An aspartate with leucines and a valine for neighbours marks this site on a phospholipase/carboxylesterase/thioesterase domain-containing protein from Micrococcales. The binder is a nanobody, numbered sequentially rather than by an antibody scheme. Every structure and effect described here is computed from a predicted interface, not measured.

Target sequence: MTELSIDPELVVWSAEPEARHQHPLVVVMHGRGADEHDLAGLFPLLPAGFVYASLRAPHPAGPGFAWFDDTVEAPGDPRLASADAMADAVLAWLRRLPWQPTTVGALGFSQGGAMAAHLLRQGQGIVSFAVNMSGFAVSGSHPADAALAAAPPPAYWGRGSADPLFFPELVHRSETWLSRHTTLTSAVYPGLGHSVSDEMLRDVVDFLEARL

Starting nanobody: EVQLVESGGGLVQPGGSLRLSCAASGFFVILWNMYWVRQAPGKGLEWVSEIRWLSSNTKYPQSVRGRFTISRDNAKNTLYLQMNSLRPEDTAVYYCAKDPTENFPDYVDLEDLVRGQGTLVTVSS

Predicted starting complex, target first:
């Protein structure tokens, strides 16, 4: 049985190898069916004080890739153990970097946003802030939840009011977990569906700048 | 305010090439489905290319496939149309366009797209 892993040869970096260690790191994670190039297109618009690393998710999903296996996981409700295993793959990649970043954040869209939030849970002490664009919080009680509530890390959570993937129960679950376990900056963008608006991107940039 | 400014049109002989540019302001082109549409004299609007938000996925009608290429430069907030092997029937005013809302409906009437003033391309001997 093959273990989940992040392929280091596929990572899209915002900086050349010799400059990467000079900045705090943000790990970037795409949505279902996309790849490592999608959110990397945003790099010129994101704050230059970070180095960005866009990862390819390991599960095939149509023409692209996914963080959760669609054949076994429910949309918007992957099992906690599956999310933990995927977070461990990202953390294993981080530990194999040829330097030790002093600050690591996570940013993602949709499934990748859920992964960014979950890295606060499974990876506490390594990932210190999260940007969750149009993603959710994974169901269930996690051993790290008490510690997160006691010392909540910064997180951003933005979603569209017209996003069809956010049924009331999913909204409630995600809002409840994020508000209790993070120092949350959140916004609901009127009329926006399952996408990233210009306003959401500007708010994400402001959030990231505040981490520098 | 949203603005789209097309340039690069002109007179070219059949078989020639032109590259159109569209400078966008007031929004980030990478976050929108973007299009080139054209209007030949006395005709309605015809779409000629699409590039999807965030991705490199592009679409073309059969009439231009293999000859036209849509692209964007995210750092310059600029959309391009490379037109090769031009034919007299490609003569039209070309418009850069975007979806009217962030919701990306399944059906978009071409008349509802947000477009610029256009740039004239004339393909003639």
């Amino acid at each position: 049985m093959t273990e989940l892993s992040i392929d280091p040869e596929l990572v899209v970096w915002s900086a050349e190898p010799e400059a990467r260690h000079q900045h705090p790191l943000v790990v970037v994670m795409h949505g279902r069916g996309a790849d490592e190039h999608d959110l990397a297109g945003l790099f010129p618009l994101l704050p230059a004080g970070f180095v960005y690393a866009s990862l390819r998710a390991p599960h095939p999903a149509g023409p692209g890739f996914a963080w959760f296996d669609d054949t076994v996981e429910a949309p918007g409700d992957p099992r906690l153990a599956s999310a933990d295993a995927m977070a461990d793959a990202v953390l294993a990649w981080l530990r194999r970097l040829p330097w030790q970043p002093t600050t690591v954040g996570a940013l993602g869209f949709s499934q990748g946003g859920a992964m960014a939030a979950h890295l606060l849970r499974q990876g506490q002490g390594i990932v210190s802030f999260a940007v969750n664009m149009s993603g959710f919080a994974v169901s269930g009680s996690h051993p790290a939840d008490a510690a997160l509530a006691a010392a909540p890390p910064p997180a951003y959570w933005g979603r569209g009011s017209a996003d069809p993937l956010f049924f009331p129960e999913l909204v409630h679950r995600s809002e409840t977990w994020l508000s209790r376990h993070t120092t949350l900056t959140s916004a609901v963008y009127p009329g926006l569906g399952h996408s990233v608006s210009d306003e959401m991107l500007r708010d994400v940039v402001d959030f990231l700048e505040a981490r520098l | 305010e949203v603005q789209l400014v097309e340039s690069g049109g002109g007179l070219v002989q059949p078989g020639g090439s032109l590259r159109l540019s569209c400078a966008a302001s007031g929004f980030f082109v990478i976050l929108w489905n973007m299009y080139w549409v054209r209007q030949a004299p006395g005709k309605g609007l015809e779409w000629v290319s699409e590039i999807r938000w965030l991705s490199s996925n592009t679409k073309y009608p059969q009439s231009v496939r293999g000859r036209f290429t849509i692209s964007r430069d995210n750092a310059k907030n600029t959309l391009y149309l490379q037109m090769n092997s031009l034919r007299p029937e490609d003569t039209a005013v070309y418009y850069c366009a975007k979806d009217p809302t962030e919701n990306f409906p399944d059906y978009v009437d071409l008349e509802d797209l947000v477009r610029g003033q256009g740039t004239l391309v004339t393909v003639s001997s």

That aspartate, target Asp198, hydrogen-bonds with Trp32 and the backbone of Phe28 in the binder's CDR1 loop. Binder Phe28, Ile30 and Leu31, with Trp53 and Leu54 of CDR2, cover a largely nonpolar surface, while CDR3 meets the target loop running from Gly191 to Ser197. This design is the first lead.

## Variant 1: Phe27Lys

With Phe27Lys in CDR1, predicted affinity is far lower. The phenylalanine only grazes target Asp198, yet the lysine variant cannot be placed reliably on the target. So slight a contact does not explain the loss; the ring may instead support the shape of CDR1.

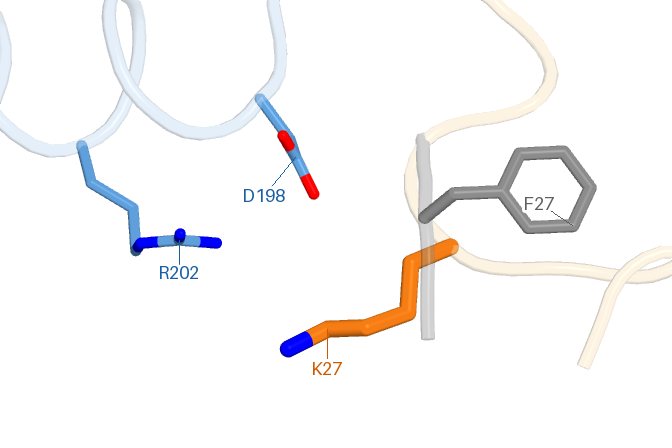
Phe27Lys near target Asp198 and Arg202, with the old side chain gray, the new one orange and target residues blue. Only one of the repeated predictions is pictured each time, with dashes for its possible hydrogen bonds; the text follows the consensus of the predictions, so the two can differ.

## Variant 2: Glu102Gln

Glu102Gln in CDR3 improves the modelled interface, and this variant becomes the current lead. Glutamate rests against target Leu192. Glutamine keeps that contact, reaches Ser197 and hydrogen-bonds to the Val196 backbone, although binder Asn103 loses its bond to target Gly193. The amide probably helps because it can donate a hydrogen bond and carries no negative charge near Asp198.

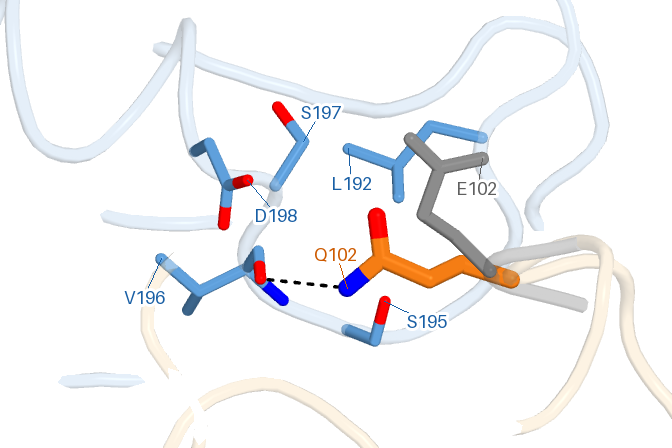
Glu102Gln beside target Leu192, Val196, Ser197 and Asp198.

## Variant 3: Leu31Arg

The CDR1 mutation Leu31Arg is predicted to be very harmful. Leucine lies against target Val196, Asp198 and Leu201, whereas arginine yields no dependable complex. A salt bridge to Asp198 might seem possible, but the nonpolar neighbours probably accommodate a long, charged side chain poorly.

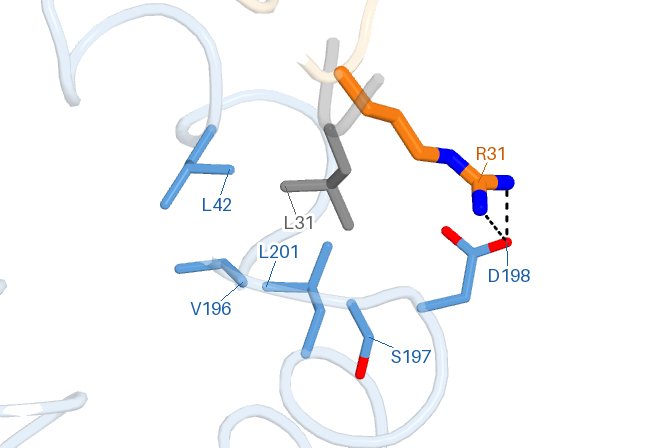
Leu31Arg among target Leu42, Val196, Asp198 and Leu201.

## Variant 4: Phe104Ser

Phe104Ser in CDR3 leaves predicted affinity essentially unchanged and is not kept. Neither side chain touches the target consistently, which suggests that the ring is dispensable. Binder Asn103 regains its bond to the target Gly193 backbone, without evident benefit.

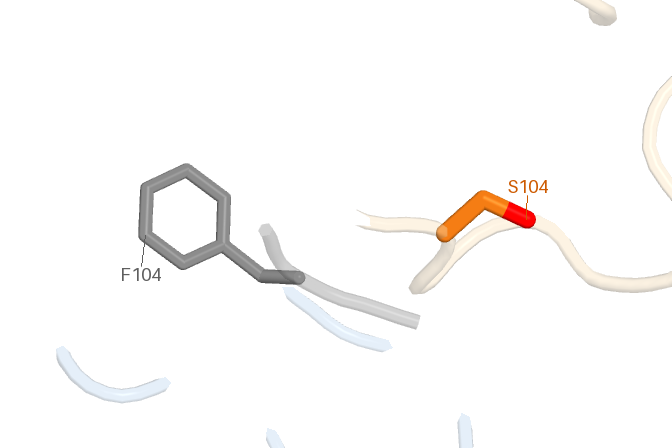
Phe104Ser, with the old binder superimposed on the new pose.

## Variant 5: Phe27His

The modelled interface deteriorates sharply with Phe27His. A marginal contact with target Asp198 gives way to an uncertain placement of the whole binder. Histidine is aromatic but smaller and more polar than phenylalanine, so a flat ring alone appears insufficient here.

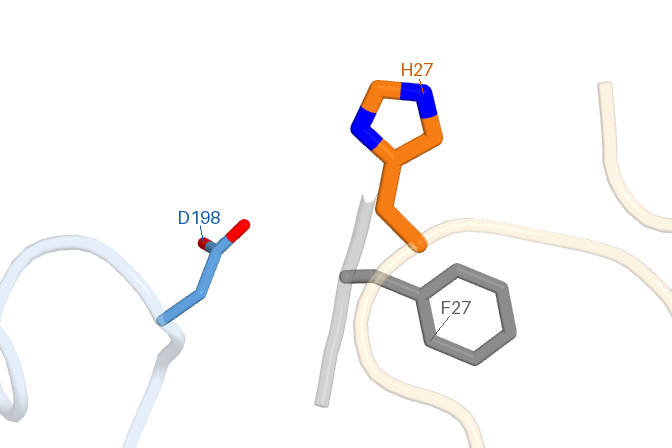
Phe27His next to target Asp198.

## Variant 6: Gln102Leu

Predicted affinity is much lower after Gln102Leu. Leucine still lies against target Leu192 and Ser197, but its side chain cannot make glutamine's hydrogen bond to the Val196 backbone. Because the packing partners stay the same, the comparison points to the polar amide as the useful feature.

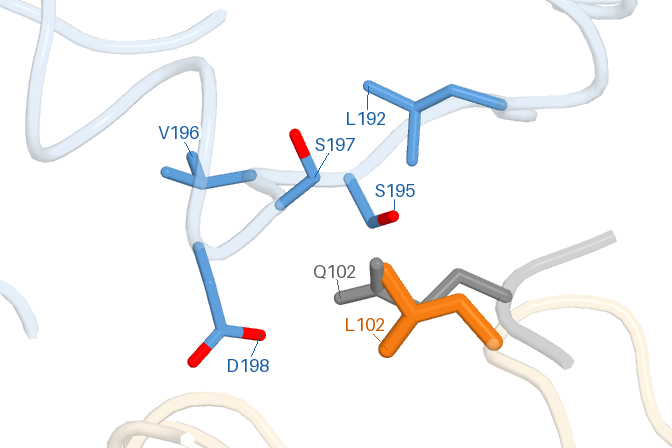
Gln102Leu beside target Leu192, Val196 and Ser197.

## Variant 7: Leu54Trp

In CDR2, Leu54Trp is predicted to be severely harmful. The binder's leucine nestles against target Leu39 and Leu42, and with tryptophan no credible binding arrangement emerges. The rigid indole is probably too large for this patch of helix.

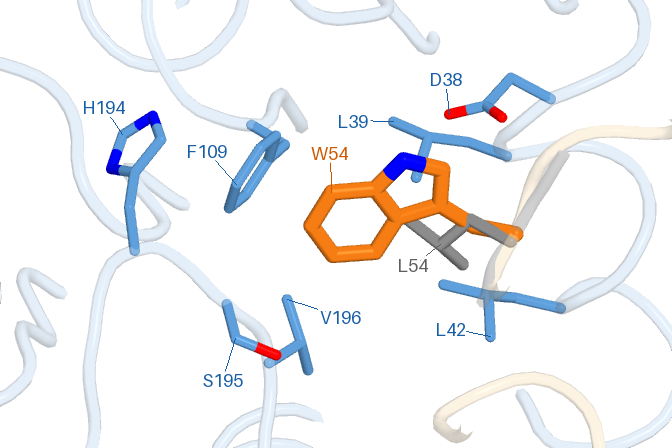
Leu54Trp with target Leu39, Leu42, Phe109 and Val196.

## Variant 8: Phe104His

Phe104His gives higher predicted affinity and joins Glu102Gln in the current lead. Where phenylalanine has no stable partner, histidine hydrogen-bonds to target Ser195. Binder Gln102 leaves target Leu192, but bonds through its own backbone to Ser195 and also to the backbone of Asp198. Binder Asn103 recovers its bond to Gly193. The gain plausibly comes from this wider polar network.

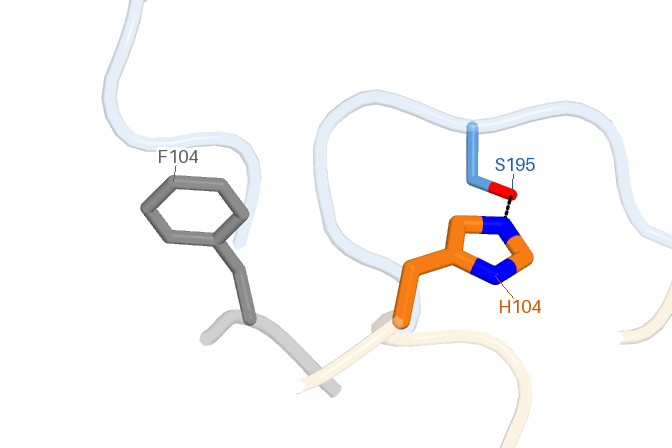
Phe104His and target Ser195, with the old binder superimposed on the new pose.

## Variant 9: Leu54Tyr

With Leu54Tyr, the modelled interface deteriorates greatly. Leucine's fit against target Leu39 and Leu42 is lost, and the binder's position becomes uncertain. As with tryptophan, bulk is a likely cause, and tyrosine also brings a hydroxyl to a nonpolar surface.

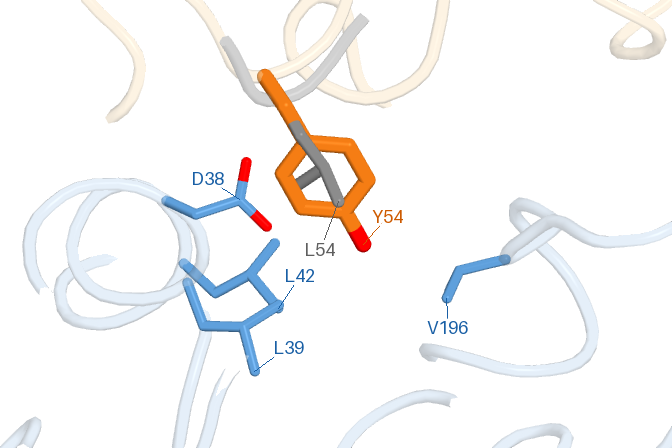
Leu54Tyr facing target Asp38, Leu39, Leu42 and Val196.

## Variant 10: Phe28Tyr and Leu54Phe

Together, Phe28Tyr and Leu54Phe lower predicted affinity. Tyr28 retains the packing against target Leu45, Asp198 and Leu201 and makes a backbone hydrogen bond to Asp198, but loses Arg202. Phe54 adds target Asp38 and Val196 to leucine's partners. Meanwhile binder Trp53 loses Val196, and binder Gln102 and Asn103 lose bonds to the Asp198 and Gly193 backbones. Phe54 may crowd Trp53, although the two mutations' effects cannot be separated.

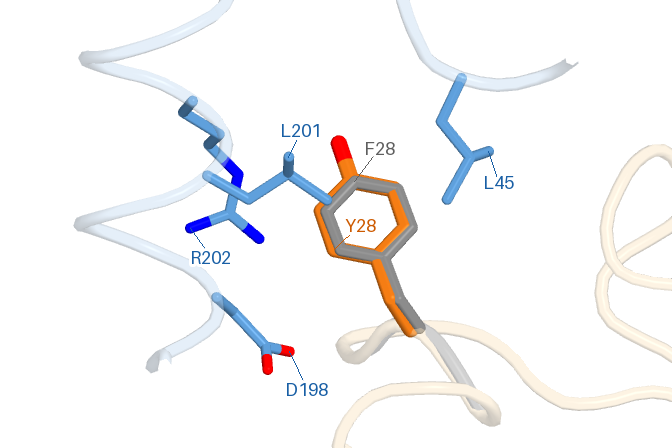
Phe28Tyr against target Leu45, Asp198, Leu201 and Arg202.

## Variant 11: Phe28Leu and Trp53Arg

Combining Phe28Leu with Trp53Arg is predicted to be very harmful. In the current lead, Phe28 contacts target Leu45, Asp198, Leu201 and Arg202, while Trp53 covers Phe109, Ser195 and Val196. With both rings replaced, no trustworthy complex results. Lost packing at either position, or the added charge, could be responsible.

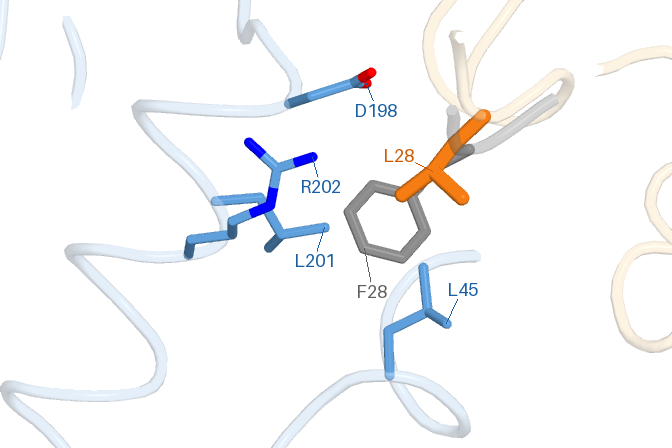
Phe28Leu near target Leu45, Asp198, Leu201 and Arg202.

## Variant 12: Ile30Phe and Leu54Asp

Ile30Phe with Leu54Asp gives far lower predicted affinity. Ile30 normally meets target Gly41 and Leu42, and Leu54 meets Leu39 and Leu42, but the variant has no well-defined placement. A carboxylate probably suits those leucines poorly, and phenylalanine may be too bulky beside the helix. Neither mutation is tested alone.

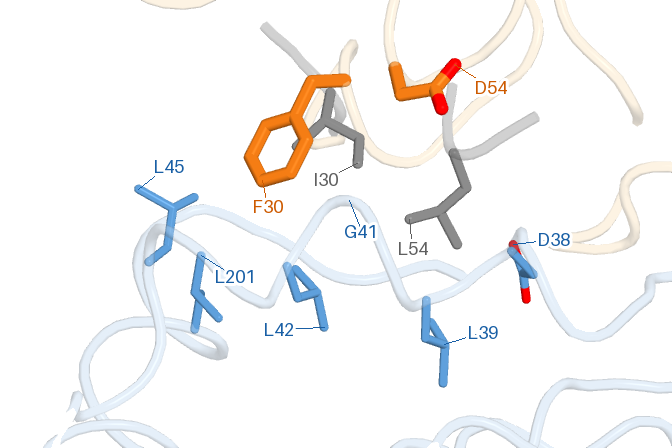
Ile30Phe and Leu54Asp with target Asp38, Leu39, Gly41 and Leu42.

## Variant 13: Gly26Gln and Phe27Asn

Under the adjacent CDR1 mutations Gly26Gln and Phe27Asn, the modelled interface deteriorates severely. Both original residues merely brush target Asp198, and Gly26 also Arg202, so contacts do not explain why the binder can no longer be positioned reliably. The result fits the earlier replacements of Phe27, though Gln26 may contribute.

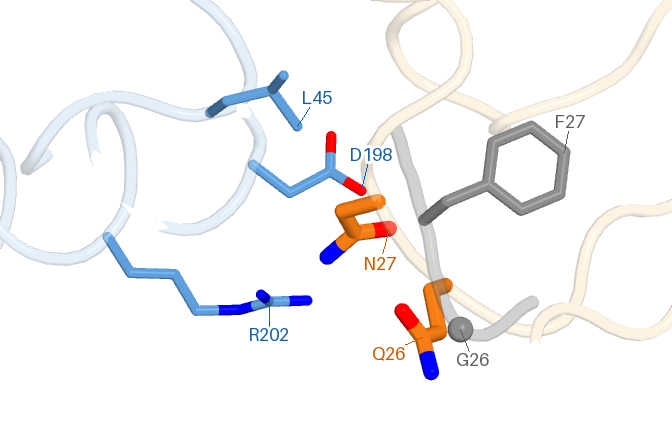
Gly26Gln and Phe27Asn overlaid on the earlier pose, near target Leu45, Asp198 and Arg202.

## Variant 14: Gly26Ser and Tyr107Asp

The pairing of Gly26Ser in CDR1 and Tyr107Asp in CDR3 is predicted to be helpful, and both enter the current lead. Serine keeps glycine's glancing contact with target Asp198 but not with Arg202, and position 107 has no consistent target partner before or after. These contacts leave the gain unexplained, and neither mutation can be credited individually.

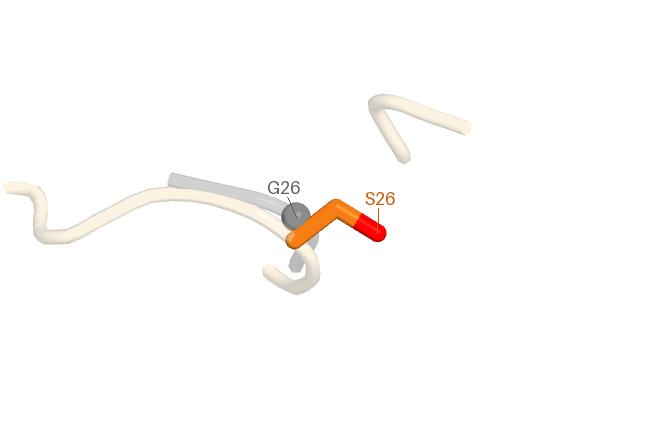
Gly26Ser in close-up, with no target residue near enough to draw.

## Variant 15: Phe28Leu

Phe28Leu alone makes predicted affinity much lower. The backbone hydrogen bond to target Asp198 survives, but the packing against Leu45, Asp198 and Leu201 disappears. Binder Leu31 picks up contact with Asp198, and binder Gln102 trades its bonds to Ser195 and Asp198 for one to the Val196 backbone. Leucine, though hydrophobic, apparently lacks the ring's reach.

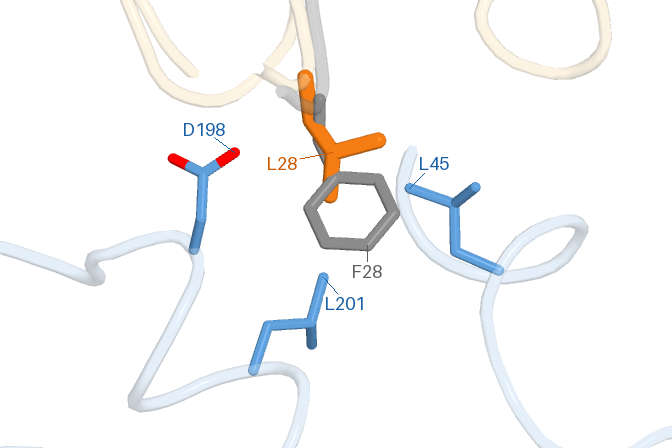
Phe28Leu opposite target Leu45, Asp198 and Leu201.

## Variant 16: Phe27Tyr

Phe27Tyr is predicted to be highly harmful. Tyrosine skims target Asp198, as phenylalanine does, and also Arg202. Farther away, binder Ala75 loses target Pro44, and binder Gln102 loses its Ser195 bond and Ser197 packing. These scattered losses suggest that the added hydroxyl disturbs CDR1 and shifts how the binder sits.

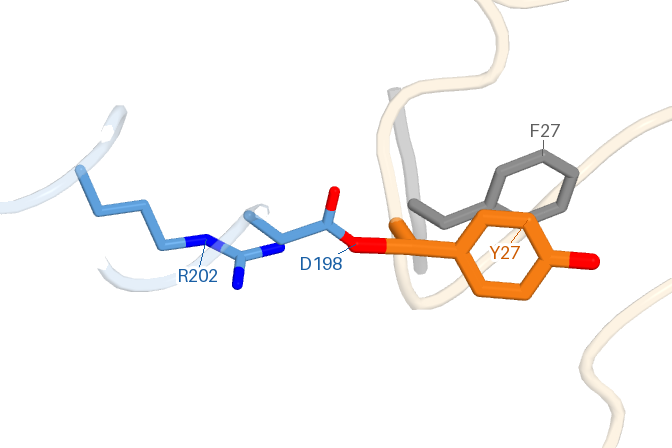
Phe27Tyr near target Asp198 and Arg202.

## Variant 17: His104Thr

The modelled interface deteriorates with His104Thr. Histidine's hydrogen bond to target Ser195 goes, and threonine finds no lasting partner. Binder Gln102 gives up its bonds to Ser195 and Asp198, returning to target Leu192 and the Val196 backbone. Threonine, like serine earlier, is polar but probably too short to reach Ser195.

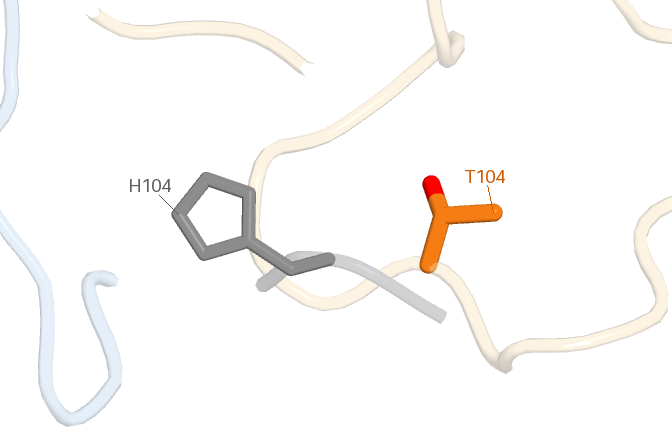
His104Thr, with the old binder superimposed on the new pose.

## Variant 18: Leu54Trp

Repeated on the current lead, Leu54Trp again gives far lower predicted affinity. Leucine's contacts with target Leu39 and Leu42 give way to an unreliable complex. The intervening mutations evidently make no room for an indole.

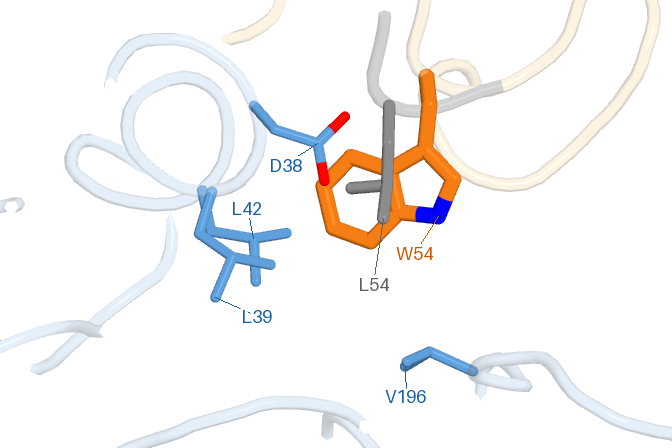
Leu54Trp facing target Asp38, Leu39, Leu42 and Val196.

## What the target favors

The best design carries Gly26Ser, Glu102Gln, Phe104His and Tyr107Asp. Its interface is modelled with confidence, and its predicted affinity is far higher than that of the starting nanobody.

Final sequence: EVQLVESGGGLVQPGGSLRLSCAASSFFVILWNMYWVRQAPGKGLEWVSEIRWLSSNTKYPQSVRGRFTISRDNAKNTLYLQMNSLRPEDTAVYYCAKDPTQNHPDDVDLEDLVRGQGTLVTVSS

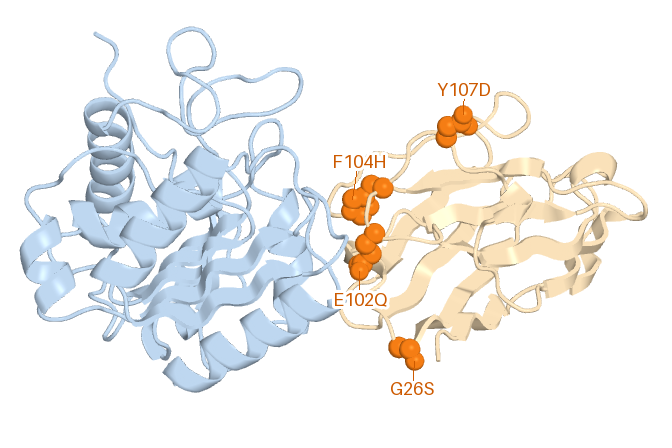
The final complex, with the target pale blue, the binder pale orange and the mutated side chains as orange spheres.

The predictions favor closely fitted hydrophobic residues over the target's helices: phenylalanine at binder position 28 against Leu45 and Leu201, leucine at 31 against Val196 and Leu201, and leucine at 54 against Leu39 and Leu42. Binder Ile30 and Trp53 extend this surface, though neither is varied alone, and the untested Trp32 bonds to target Asp198. Phenylalanine is also preferred at 27, probably to support CDR1.

Along the target's loop, the predictions favor hydrogen-bonding side chains of sufficient reach: glutamine at 102 beside Ser195, Ser197 and Asp198, and histidine at 104 for Ser195. Between them, the unchanged Asn103 holds the Gly191 and Gly193 backbones. Binder Ser26 and Asp107 are supported only as a pair.

The changes to avoid, on these predictions, are replacing Phe27, shrinking Phe28, putting arginine at 31, placing large aromatics at 54, and removing the hydrogen bonds made at 102 and 104.